# Designing a minibinder for a LysR family regulator

A protein surface that mixes exposed strand backbone, greasy side chains and charges poses a chemical problem: a partner must displace water without leaving polar groups unsatisfied. Here that surface belongs to a LysR family transcriptional regulator from Alteromonadales. Every structure and binding effect described here is computed, not measured.

Target sequence: MKIELLTTFLEVSQTLHVRVAAENLYLTQAAISSRIKQLEEELGVLLFDRTQKRLKLTAEGHRLVKHANEMVMMWQKLKHDVGVTQDSSQQLFVGSMMSIWDIVLQDWLQKIHRNLDDVHLHTHTYSPLELRKQIISRLIDIAFLFEPPFMEDIVSEKVASVPLQLVSTEKDITTNELENMIMVDYGKR

Starting binder: MFDDDDDDDDLIDIWVLAYYGSQKDKDEKRKKRNKITKKVVKVLVKFMRKEQKKYKKKLKKKRK

The predicted pose of the binder on its target:
Amino acid sequence: MKIELLTTFLEVSQTLHVRVAAENLYLTQAAISSRIKQLEEELGVLLFDRTQKRLKLTAEGHRLVKHANEMVMMWQKLKHDVGVTQDSSQQLFVGSMMSIWDIVLQDWLQKIHRNLDDVHLHTHTYSPLELRKQIISRLIDIAFLFEPPFMEDIVSEKVASVPLQLVSTEKDITTNELENMIMVDYGKR
Amino acid sequence: MFDDDDDDDDLIDIWVLAYYGSQKDKDEKRKKRNKITKKVVKVLVKFMRKEQKKYKKKLKKKRK
């Protein structure tokens, strides 16, 4: 199984249009369909229902989305941690609660990326518990949280204060956080 | 927070956390990564605090 099968599946699952997914991934529609078919053959299930006018996920497809996102993220972190080096580029993984992402972080990162010429930030949202696990295990490099744990070797700094009414704790768990993984590979601009 | 004349009810702080590394890190690739992380965090904190100050200035100009 190749990781590209999972990234292709995730793109199609998000767009639900093979043509749009092909454009987003810079592939032909035939390549997209071939990758999806290969993944379905390897799993022994159909991931998309093609019997209707519109493309839809099957029940198996819905179950795969979360696992596929976790595998793709783990693969990216594995490559980064093992030191698959690209001498001219640096990659850092940033984790955030979705509420922080929605309120300020997305806008601020868009403005600041011009000041980070040689560093690409890969941003993902997590639940509060998972975000802490990710930073403690060093699977992400930088985390944005509302309450920092006091821990050896972890530096914490306050960057802002926001009105509590802007915070939506429900979005940190039930959102399409796994579907948002594809949006975080914009390190080039 | 320490603003004594502002409406500070129901504010929540946003914190950035990172590993800068420690003297225990012997892995040269890990040390290099920690150094880059430290530089990036310093840039982020400086920028974000500046943006926060701009937001507070706008609110104070609205005060009559």
């Amino acid at each position: 199984m190749k990781i590209e099968l999972l990234t292709t599946f995730l793109e199609v699952s998000q767009t639900l249009h093979v043509r749009v997914a092909a454009e987003n991934l810079y592939l032909t529609q035939a390549a997209i369909s071939s990758r999806i078919k290969q993944l379905e053959e390897e799993l022994g299930v159909l991931l998309f229902d093609r019997t209707q006018k519109r493309l839809k996920l099957t029940a198996e497809g819905h179950r795969l989305v979360k696992h596929a996102n976790e595998m793709v993220m783990m693969w990216q972190k594995l490559k980064h941690d093992v030191g698959v080096t690209q001498d001219s580029s640096q990659q850092l993984f940033v984790g955030s609660m979705m509420s922080i992402w929605d309120i300020v972080l997305q806008d601020w990162l868009q403005k600041i990326h011009r000041n980070l010429d040689d560093v690409h930030l890969h941003t993902h949202t997590y639940s509060p518990l998972e975000l802490r696990k990710q930073i403690i295990s060093r699977l992400i490099d930088i985390a944005f949280l509302f309450e920092p744990p006091f821990m050896e070797d972890i530096v914490s700094e306050k960057v802002a204060s926001v009105p509590l009414q802007l915070v939506s704790t429900e979005k940190d768990i039930t959102t399409n956080e796994l579907e948002n993984m594809i949006m975080v590979d914009y390190g080039k601009r | 927070m320490f603003d004594d004349d502002d409406d500070d009810d129901d504010l929540i702080d946003i914190w950035v956390l990172a590993y800068y590394g420690s003297q225990k890190d012997k892995d040269e690739k890990r040390k290099k990564r920690n150094k880059i992380t430290k530089k990036v965090v310093k840039v982020l904190v400086k920028f974000m605090r500046k943006e926060q100050k701009k937001y507070k200035k706008k609110l104070k100009k609205k005060r009559k």

The binder has 64 residues, so any higher residue number belongs to the target. Its strand pairs with the target's strands, while its helix lies across target residues including Trp108 and Ile112. Each candidate adds binder substitutions to the working design, the best so far, and is compared with it.

## The strand and the helix beside it

Problem: What is Leu11Tyr/Ala18Phe/Phe47Ser/Arg49Tyr likely to do to predicted binding?

Solution: Likely nothing, so the starting binder stays. Tyr11 adds contact with target Val162, and Phe18 packs against Val155. Meanwhile Ser47 gives up Trp108 and Lys111, and Tyr49 loses the salt bridge to Glu157. Gains and losses may cancel.

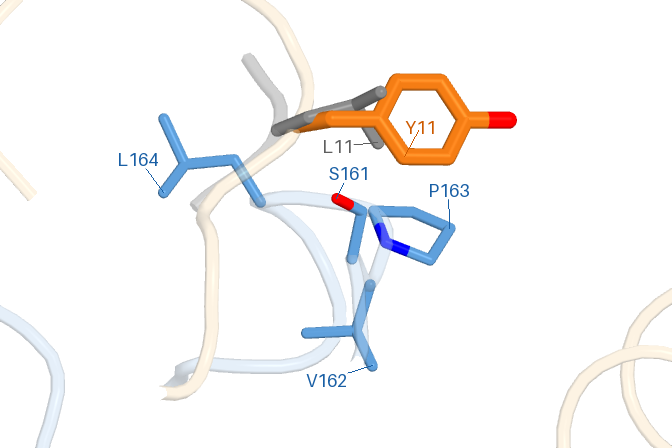
Leu11Tyr beside target Ser161, Val162 and Pro163, with the old side chain gray, the new one orange and target residues blue. These views use one predicted model apiece and draw its polar contacts as dashes; the text follows the consensus of the predictions, so the two can differ.

Problem: Can the Asp10Phe/Asp25Trp/Arg33Tyr/Glu51Leu variant be expected to out-bind the working design?

Solution: No, it is predicted to fall far short. Four charges disappear, including those that paired Arg33 with target Asp141 and Glu51 with Lys111. The model cannot place this binder reliably, so there are no new contacts to interpret.

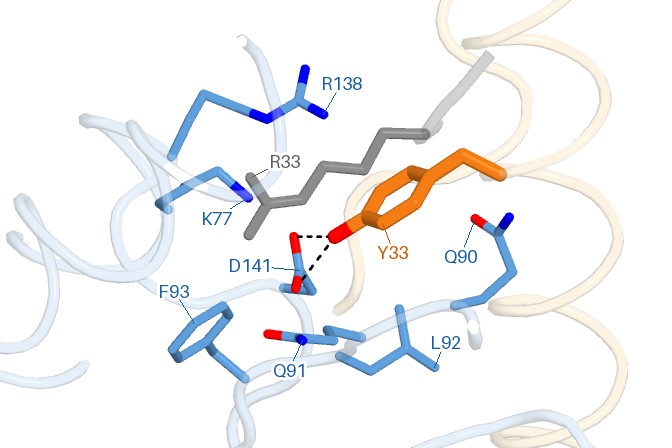
Arg33Tyr near target Leu92, Arg138 and Asp141.

Problem: Would the predicted binding of Val16Leu/Arg33His/Leu44Met/Leu59Val be weaker or stronger?

Solution: Stronger, most likely, and this candidate becomes the working design. Leu16 and Met44 both newly reach target Ile142, from strand and helix respectively. His33 replaces the Asp141 salt bridge with a hydrogen bond and packing, while Val59 only grazes Pro163. Fuller hydrophobic packing may explain the gain, though no substitution is tested alone.

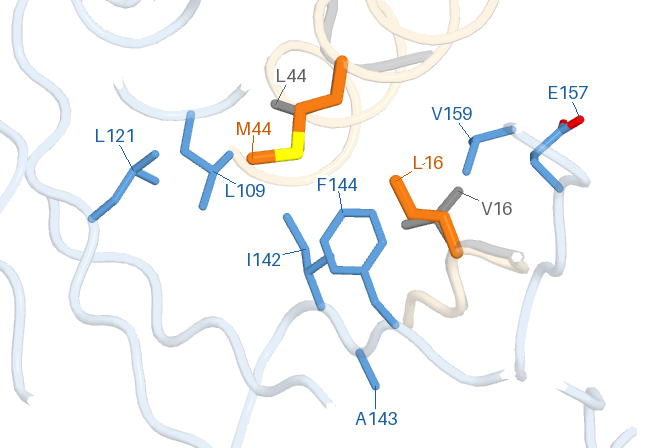
Val16Leu and Leu44Met around target Ile142 and Phe144.

Problem: Should I prioritize Leu17Val/Lys32Arg/Gln52His/Tyr55Phe?

Solution: There is no particular reason to; predicted binding is about unchanged. Val17 keeps the backbone bond to target Ala143, and His52 the bond to Ser161. Phe55 moves from Val162 and Pro163 to Leu166, and Arg32 makes no lasting contact.

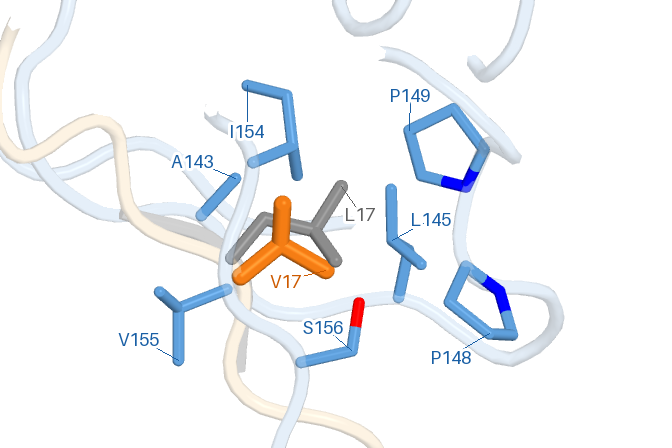
Leu17Val near target Leu145, Pro149 and Ile154.

Problem: Is Asp9Ile/Leu11Trp/Met48Phe/Arg63Phe expected to bind less or more avidly?

Solution: More avidly, by prediction, and these substitutions are carried forward. Phe48 keeps Met48's contacts with target Trp108, Phe144 and Val159, trading Ile112 for Leu105 and Leu109. A rigid, nonpolar ring plausibly suits this greasy pocket. Ile9 and Phe63 newly touch Pro163 and Gln165, while Trp11 retains its partners, so the credit remains shared.

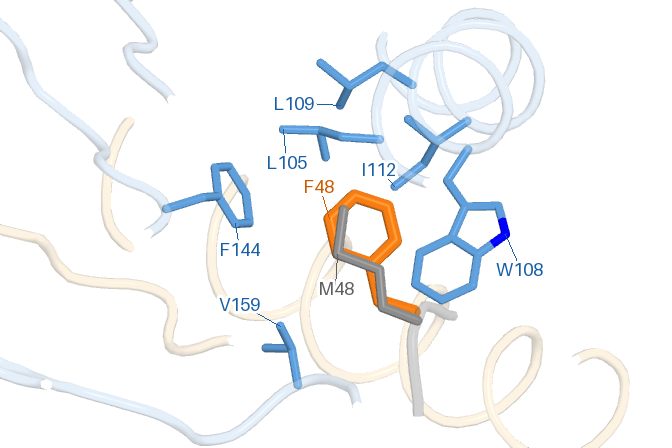
Met48Phe among target Leu105, Trp108, Leu109 and Phe144.

Problem: Is Asp13Pro/Leu17Ser/Gln52Asn/Tyr55Phe worth pursuing?

Solution: Not for binding, which is expected to stay level. Pro13 loses the salt bridge to target Lys158, suggesting that this pairing is dispensable. Ser17 trades some packing for a hydrogen bond to Ser156. Asn52 still bonds to Ser161, and Phe55 stays against Val104.

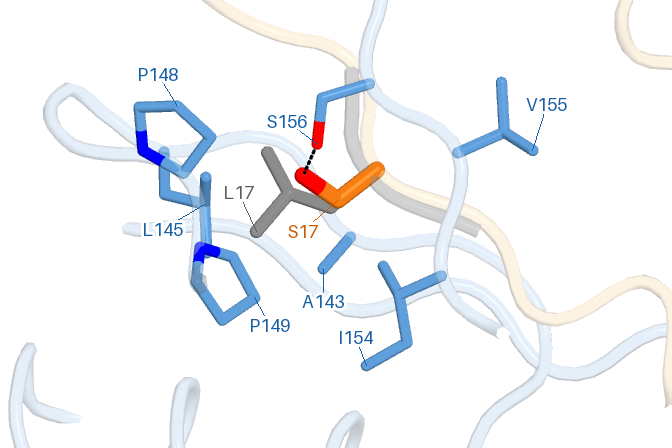
Leu17Ser near target Pro149 and Ser156.

## The helix face and its flanks

Problem: What is Asp10Phe/Ile36Asn/Phe47Glu/Arg49Leu likely to do to modelled binding?

Solution: Likely very little. Phe10 retains the backbone bond to target Leu164, which needs no particular side chain, and Asn36 adds a hydrogen bond to Gln90. Glu47 loses contact with Lys111, and Leu49 exchanges the Glu157 salt bridge for packing on Val159. Again, Phe47 and Arg49 look replaceable.

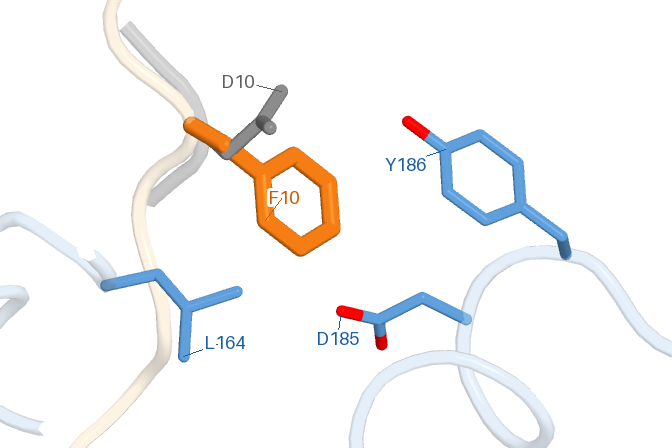
Asp10Phe beside target Leu164.

Problem: Can Val40Lys/Arg49Phe/Tyr55His/Val59Ile be expected to out-bind the working design?

Solution: No, it falls short in the model. Lys40 gains a salt bridge to target Asp118 but brings charge beside Leu92, Leu116 and Val119, which may be costly. His55 loses Val162 and Pro163, while Ile59 keeps Pro163. Phe49 loses the Glu157 pairing, although earlier candidates tolerated that.

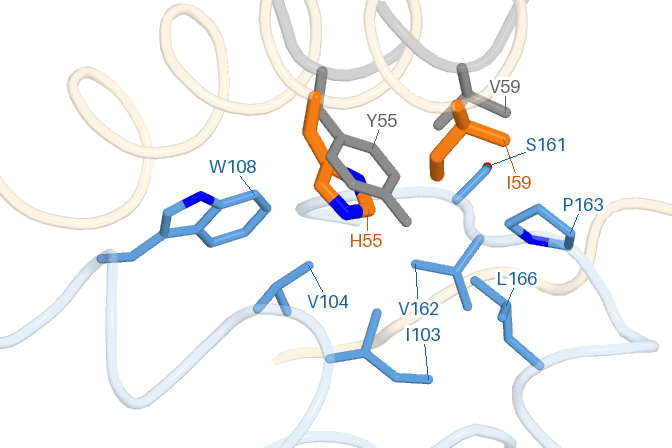
Tyr55His and Val59Ile near target Val104, Trp108 and Pro163.

Problem: Would the computed binding of Ile36Glu/Phe48Ile/Arg49Lys/Gln52Val be weaker or stronger?

Solution: Weaker, most likely. Ile48 no longer reaches target Leu105 or Leu109, perhaps leaving the pocket underfilled, and Val52 cannot make glutamine's hydrogen bond to Ser161. Lys49 keeps the Glu157 salt bridge but loses the bond to Lys158. Glu36 still touches Gln90.

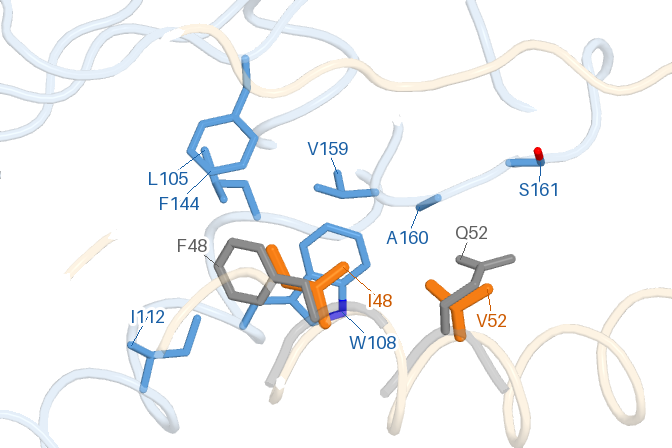
Phe48Ile and Gln52Val near target Leu105, Trp108 and Ser161.

## Along the paired strands

Problem: Should I prioritize Asp13Leu/Leu16Phe/Ala18Arg/Val43Ala?

Solution: No, deprioritize it; predicted binding falls sharply. Leu13 loses the salt bridge to target Lys158, as Pro13 did without evident harm. Ala43 withdraws from Ile112 and Leu116, and Arg18 adds packing on Val155. Phe16 keeps leucine's partners; its ring might crowd them, but the contacts do not explain so large a drop.

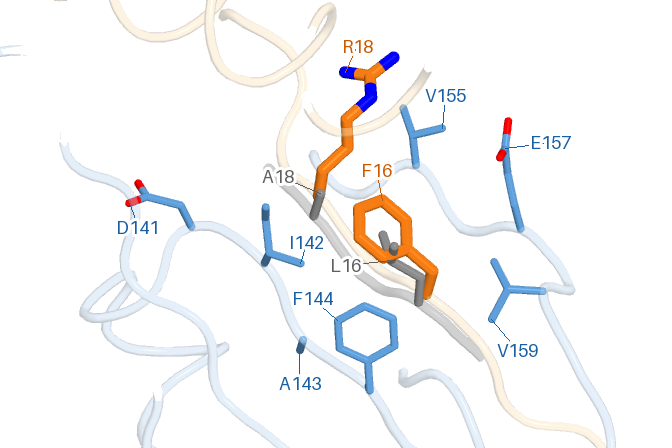
Leu16Phe and Ala18Arg near target Ile142, Phe144 and Val155.

Problem: Is Leu16Ile/Ala18Tyr/Gln52Asn/Tyr55Leu predicted to bind less or more avidly?

Solution: About equally avidly, the model suggests. Ile16, the same size as leucine, retains target Ile142, Phe144 and Val159, and Asn52 preserves the Ser161 bond. Tyr18 gains packing on Val155 and a hydrogen bond to Glu157, possibly offsetting Leu55's much lighter contact.

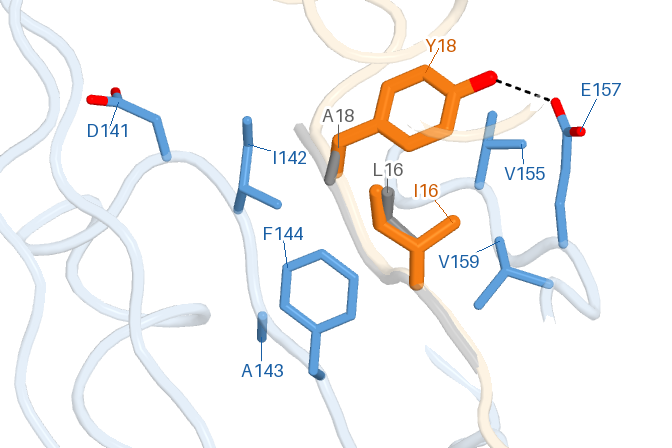
Leu16Ile and Ala18Tyr near target Phe144, Val155 and Glu157.

Problem: Is Asp10Asn/Leu16Lys/Asp25Phe/Val59Ile worth pursuing?

Solution: No, it is predicted to bind worse. Lys16 leaves the hydrophobic site, and this stretch of strand slips by one residue: Lys16 takes over Trp15's backbone bond to target Leu145, while Trp15 pairs with Val159 and Ala160. Avoiding a buried charge could drive that shift. Phe25 also loses the salt bridge to Arg138, whereas Asn10 and Ile59 keep their contacts.

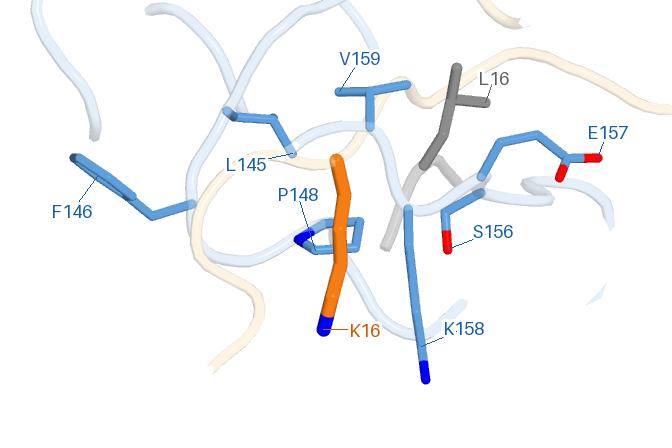
Leu16Lys near target Leu145, Pro148 and Lys158, with the old binder laid onto the new pose.

Problem: What is Ala18Leu/Tyr20Leu/Glu51Val/Val59Phe likely to do to predicted binding?

Solution: Likely diminish it. Leu18 gains packing on target Val155 as Leu20 loses it, and Phe59 extends to Val162 and Leu166. Val51 still touches Trp108 but cannot pair with Lys111. That lost salt bridge may matter, and valine also suits helices less well than glutamate.

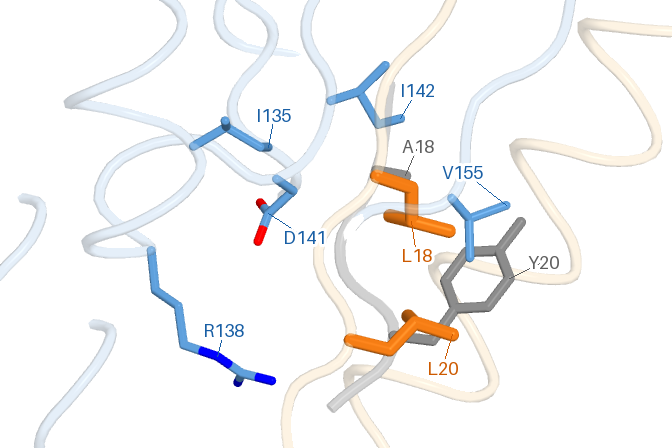
Ala18Leu and Tyr20Leu near target Arg138 and Val155.

## Where strand and helix share the target's core

Problem: Can Ile9Val/Ile14Ala/Leu17Pro/Phe48Tyr out-bind the working design in the prediction?

Solution: No, it is expected to fall well short. Ala14 keeps its backbone bonds but loses packing on target Ile100, Phe144, Val159 and Val162, probably leaving a cavity. Tyr48 loses Leu105, Leu109 and Phe144. Pro17 still bonds to Ala143, though proline may strain the strand. Val9 stays on Pro163.

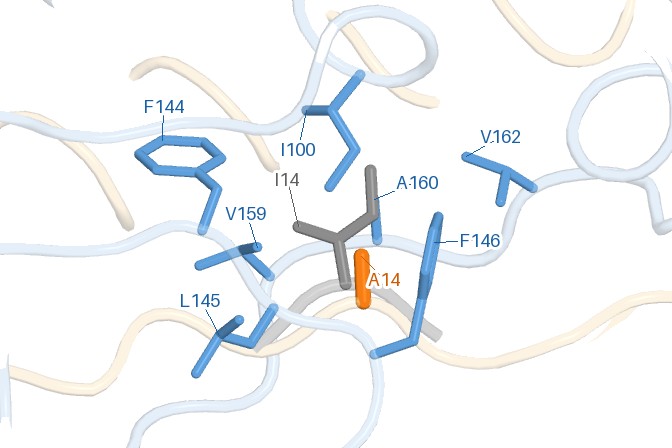
Ile14Ala among target Ile100, Phe146 and Val162.

Problem: Would the modelled binding of Ile14Val/Trp15Phe/Val43Ala/Gln52Asn be weaker or stronger?

Solution: Probably neither. Val14 retains all of isoleucine's partners except target Phe144. Phe15 covers less surface but keeps Pro148, Lys158 and the Leu145 backbone bond, and Asn52 still bonds to Ser161. Ala43 again makes only faint contact, so it is unlikely to explain the earlier sharp drop by itself.

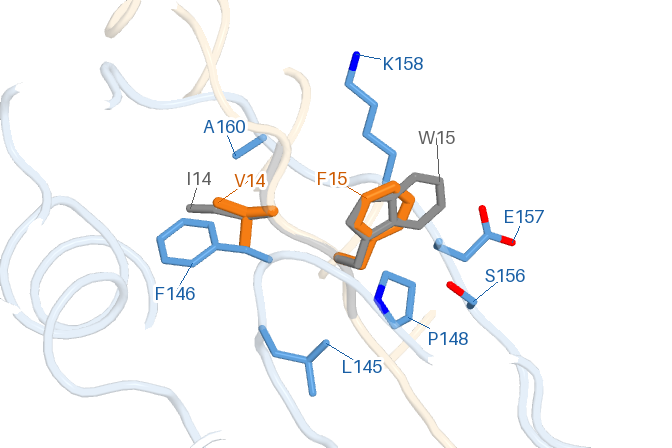
Ile14Val and Trp15Phe near target Phe146, Pro148 and Lys158.

Problem: Should I prioritize Ile14Val/Phe48Leu/Glu51Pro/Val59Ile?

Solution: No; computed binding falls. Val14 packs as it did when tolerated, which points toward the other substitutions. Leu48 misses target Leu109, while Pro51 loses the Lys111 salt bridge and lacks the amide hydrogen that a helix needs. Ile59 still rests on Pro163.

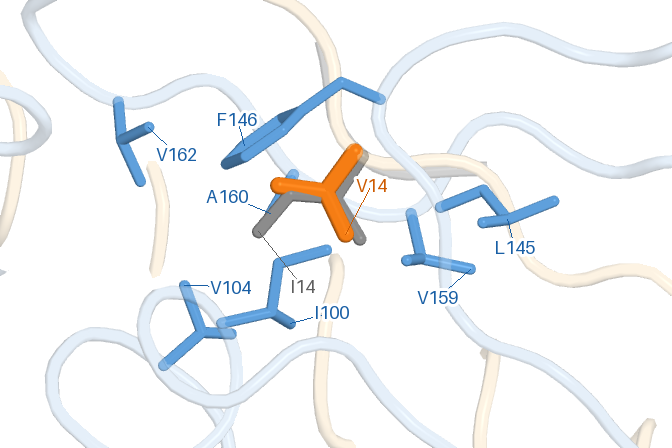
Ile14Val near target Ile100, Phe146 and Val162.

Problem: Is Trp15Phe/Thr37Tyr/Val43Tyr/Tyr55Ile expected to bind less or more avidly?

Solution: Far less avidly, by prediction. Phe15 repeats its previously tolerated contacts. Ile55 keeps only target Trp108, though Leu55 shed packing without evident cost. Tyr37 and Tyr43 add hydrogen bonds to Asp141 and Asn115. Their bulk might disturb the seating of the helix, but the contacts leave the cause unclear.

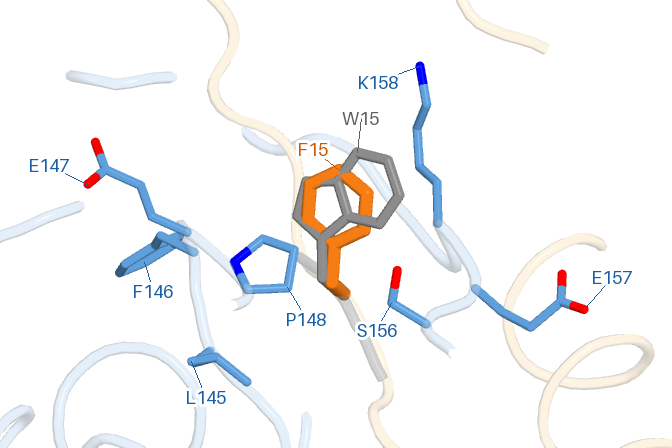
Trp15Phe near target Glu147, Pro148 and Lys158.

Problem: Is Ile12Val/Leu17Tyr/Phe48Tyr/Phe63Asn worth pursuing?

Solution: No, modelled binding is worse, even though Tyr17 adds packing and hydrogen bonds around target Glu147 and Pro148. Val12 loses packing on Val162, and Asn63 leaves Gln165. Tyr48 again misses Leu109 and brings a hydroxyl into hydrophobic surroundings, a plausible penalty.

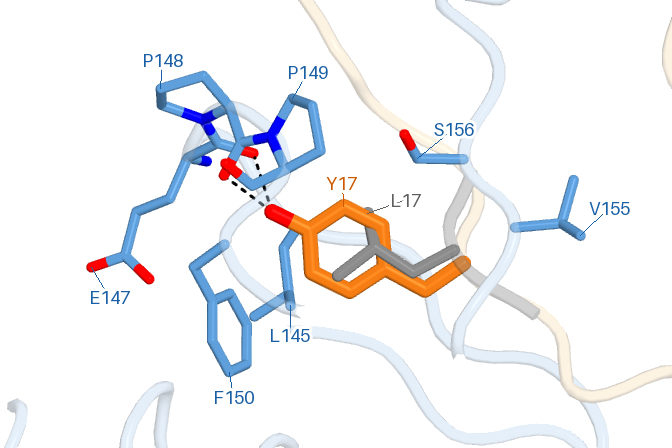
Leu17Tyr near target Glu147, Pro148 and Phe150.

## What this target wants from a binder

The best design overall combines Val16Leu/Arg33His/Leu44Met/Leu59Val with Asp9Ile/Leu11Trp/Met48Phe/Arg63Phe. It is predicted to bind better than the starting binder, with a confidently modelled interface.

Final binder: MFDDDDDDIDWIDIWLLAYYGSQKDKDEKRKKHNKITKKVVKVMVKFFRKEQKKYKKKVKKKFK

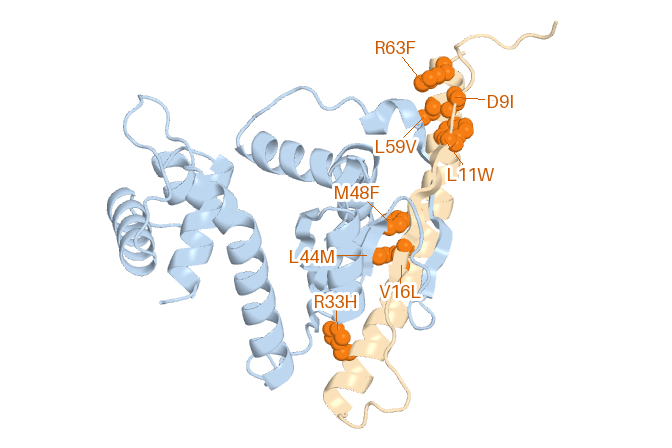
The whole final complex, with the target pale blue, the binder pale orange and side chains that differ from the start as orange spheres.

The predictions favor a binder whose residues 10 to 18 pair with the target's strands, supported by fitted hydrophobic side chains: isoleucine at 12, isoleucine or valine at 14, an aromatic at 15, and leucine or isoleucine at 16.

On the helix, they favor nonpolar residues at 40 and 44, and phenylalanine at 48 against target Leu105, Trp108, Leu109 and Phe144. Glu51 paired with Lys111, a hydrogen-bond donor at 52 and a small valine at 59 also appear worth keeping. Positions 18, 47 and 49 accept varied chemistry in some combinations.

The predictions disfavor lysine at 16 or 40, alanine at 14, proline at 17 or 51, and tyrosines at 37 and 43 together. Every candidate that replaces Phe48, Glu51 or Val59 fares worse. Because substitutions always arrive in groups, each of these preferences remains an inference.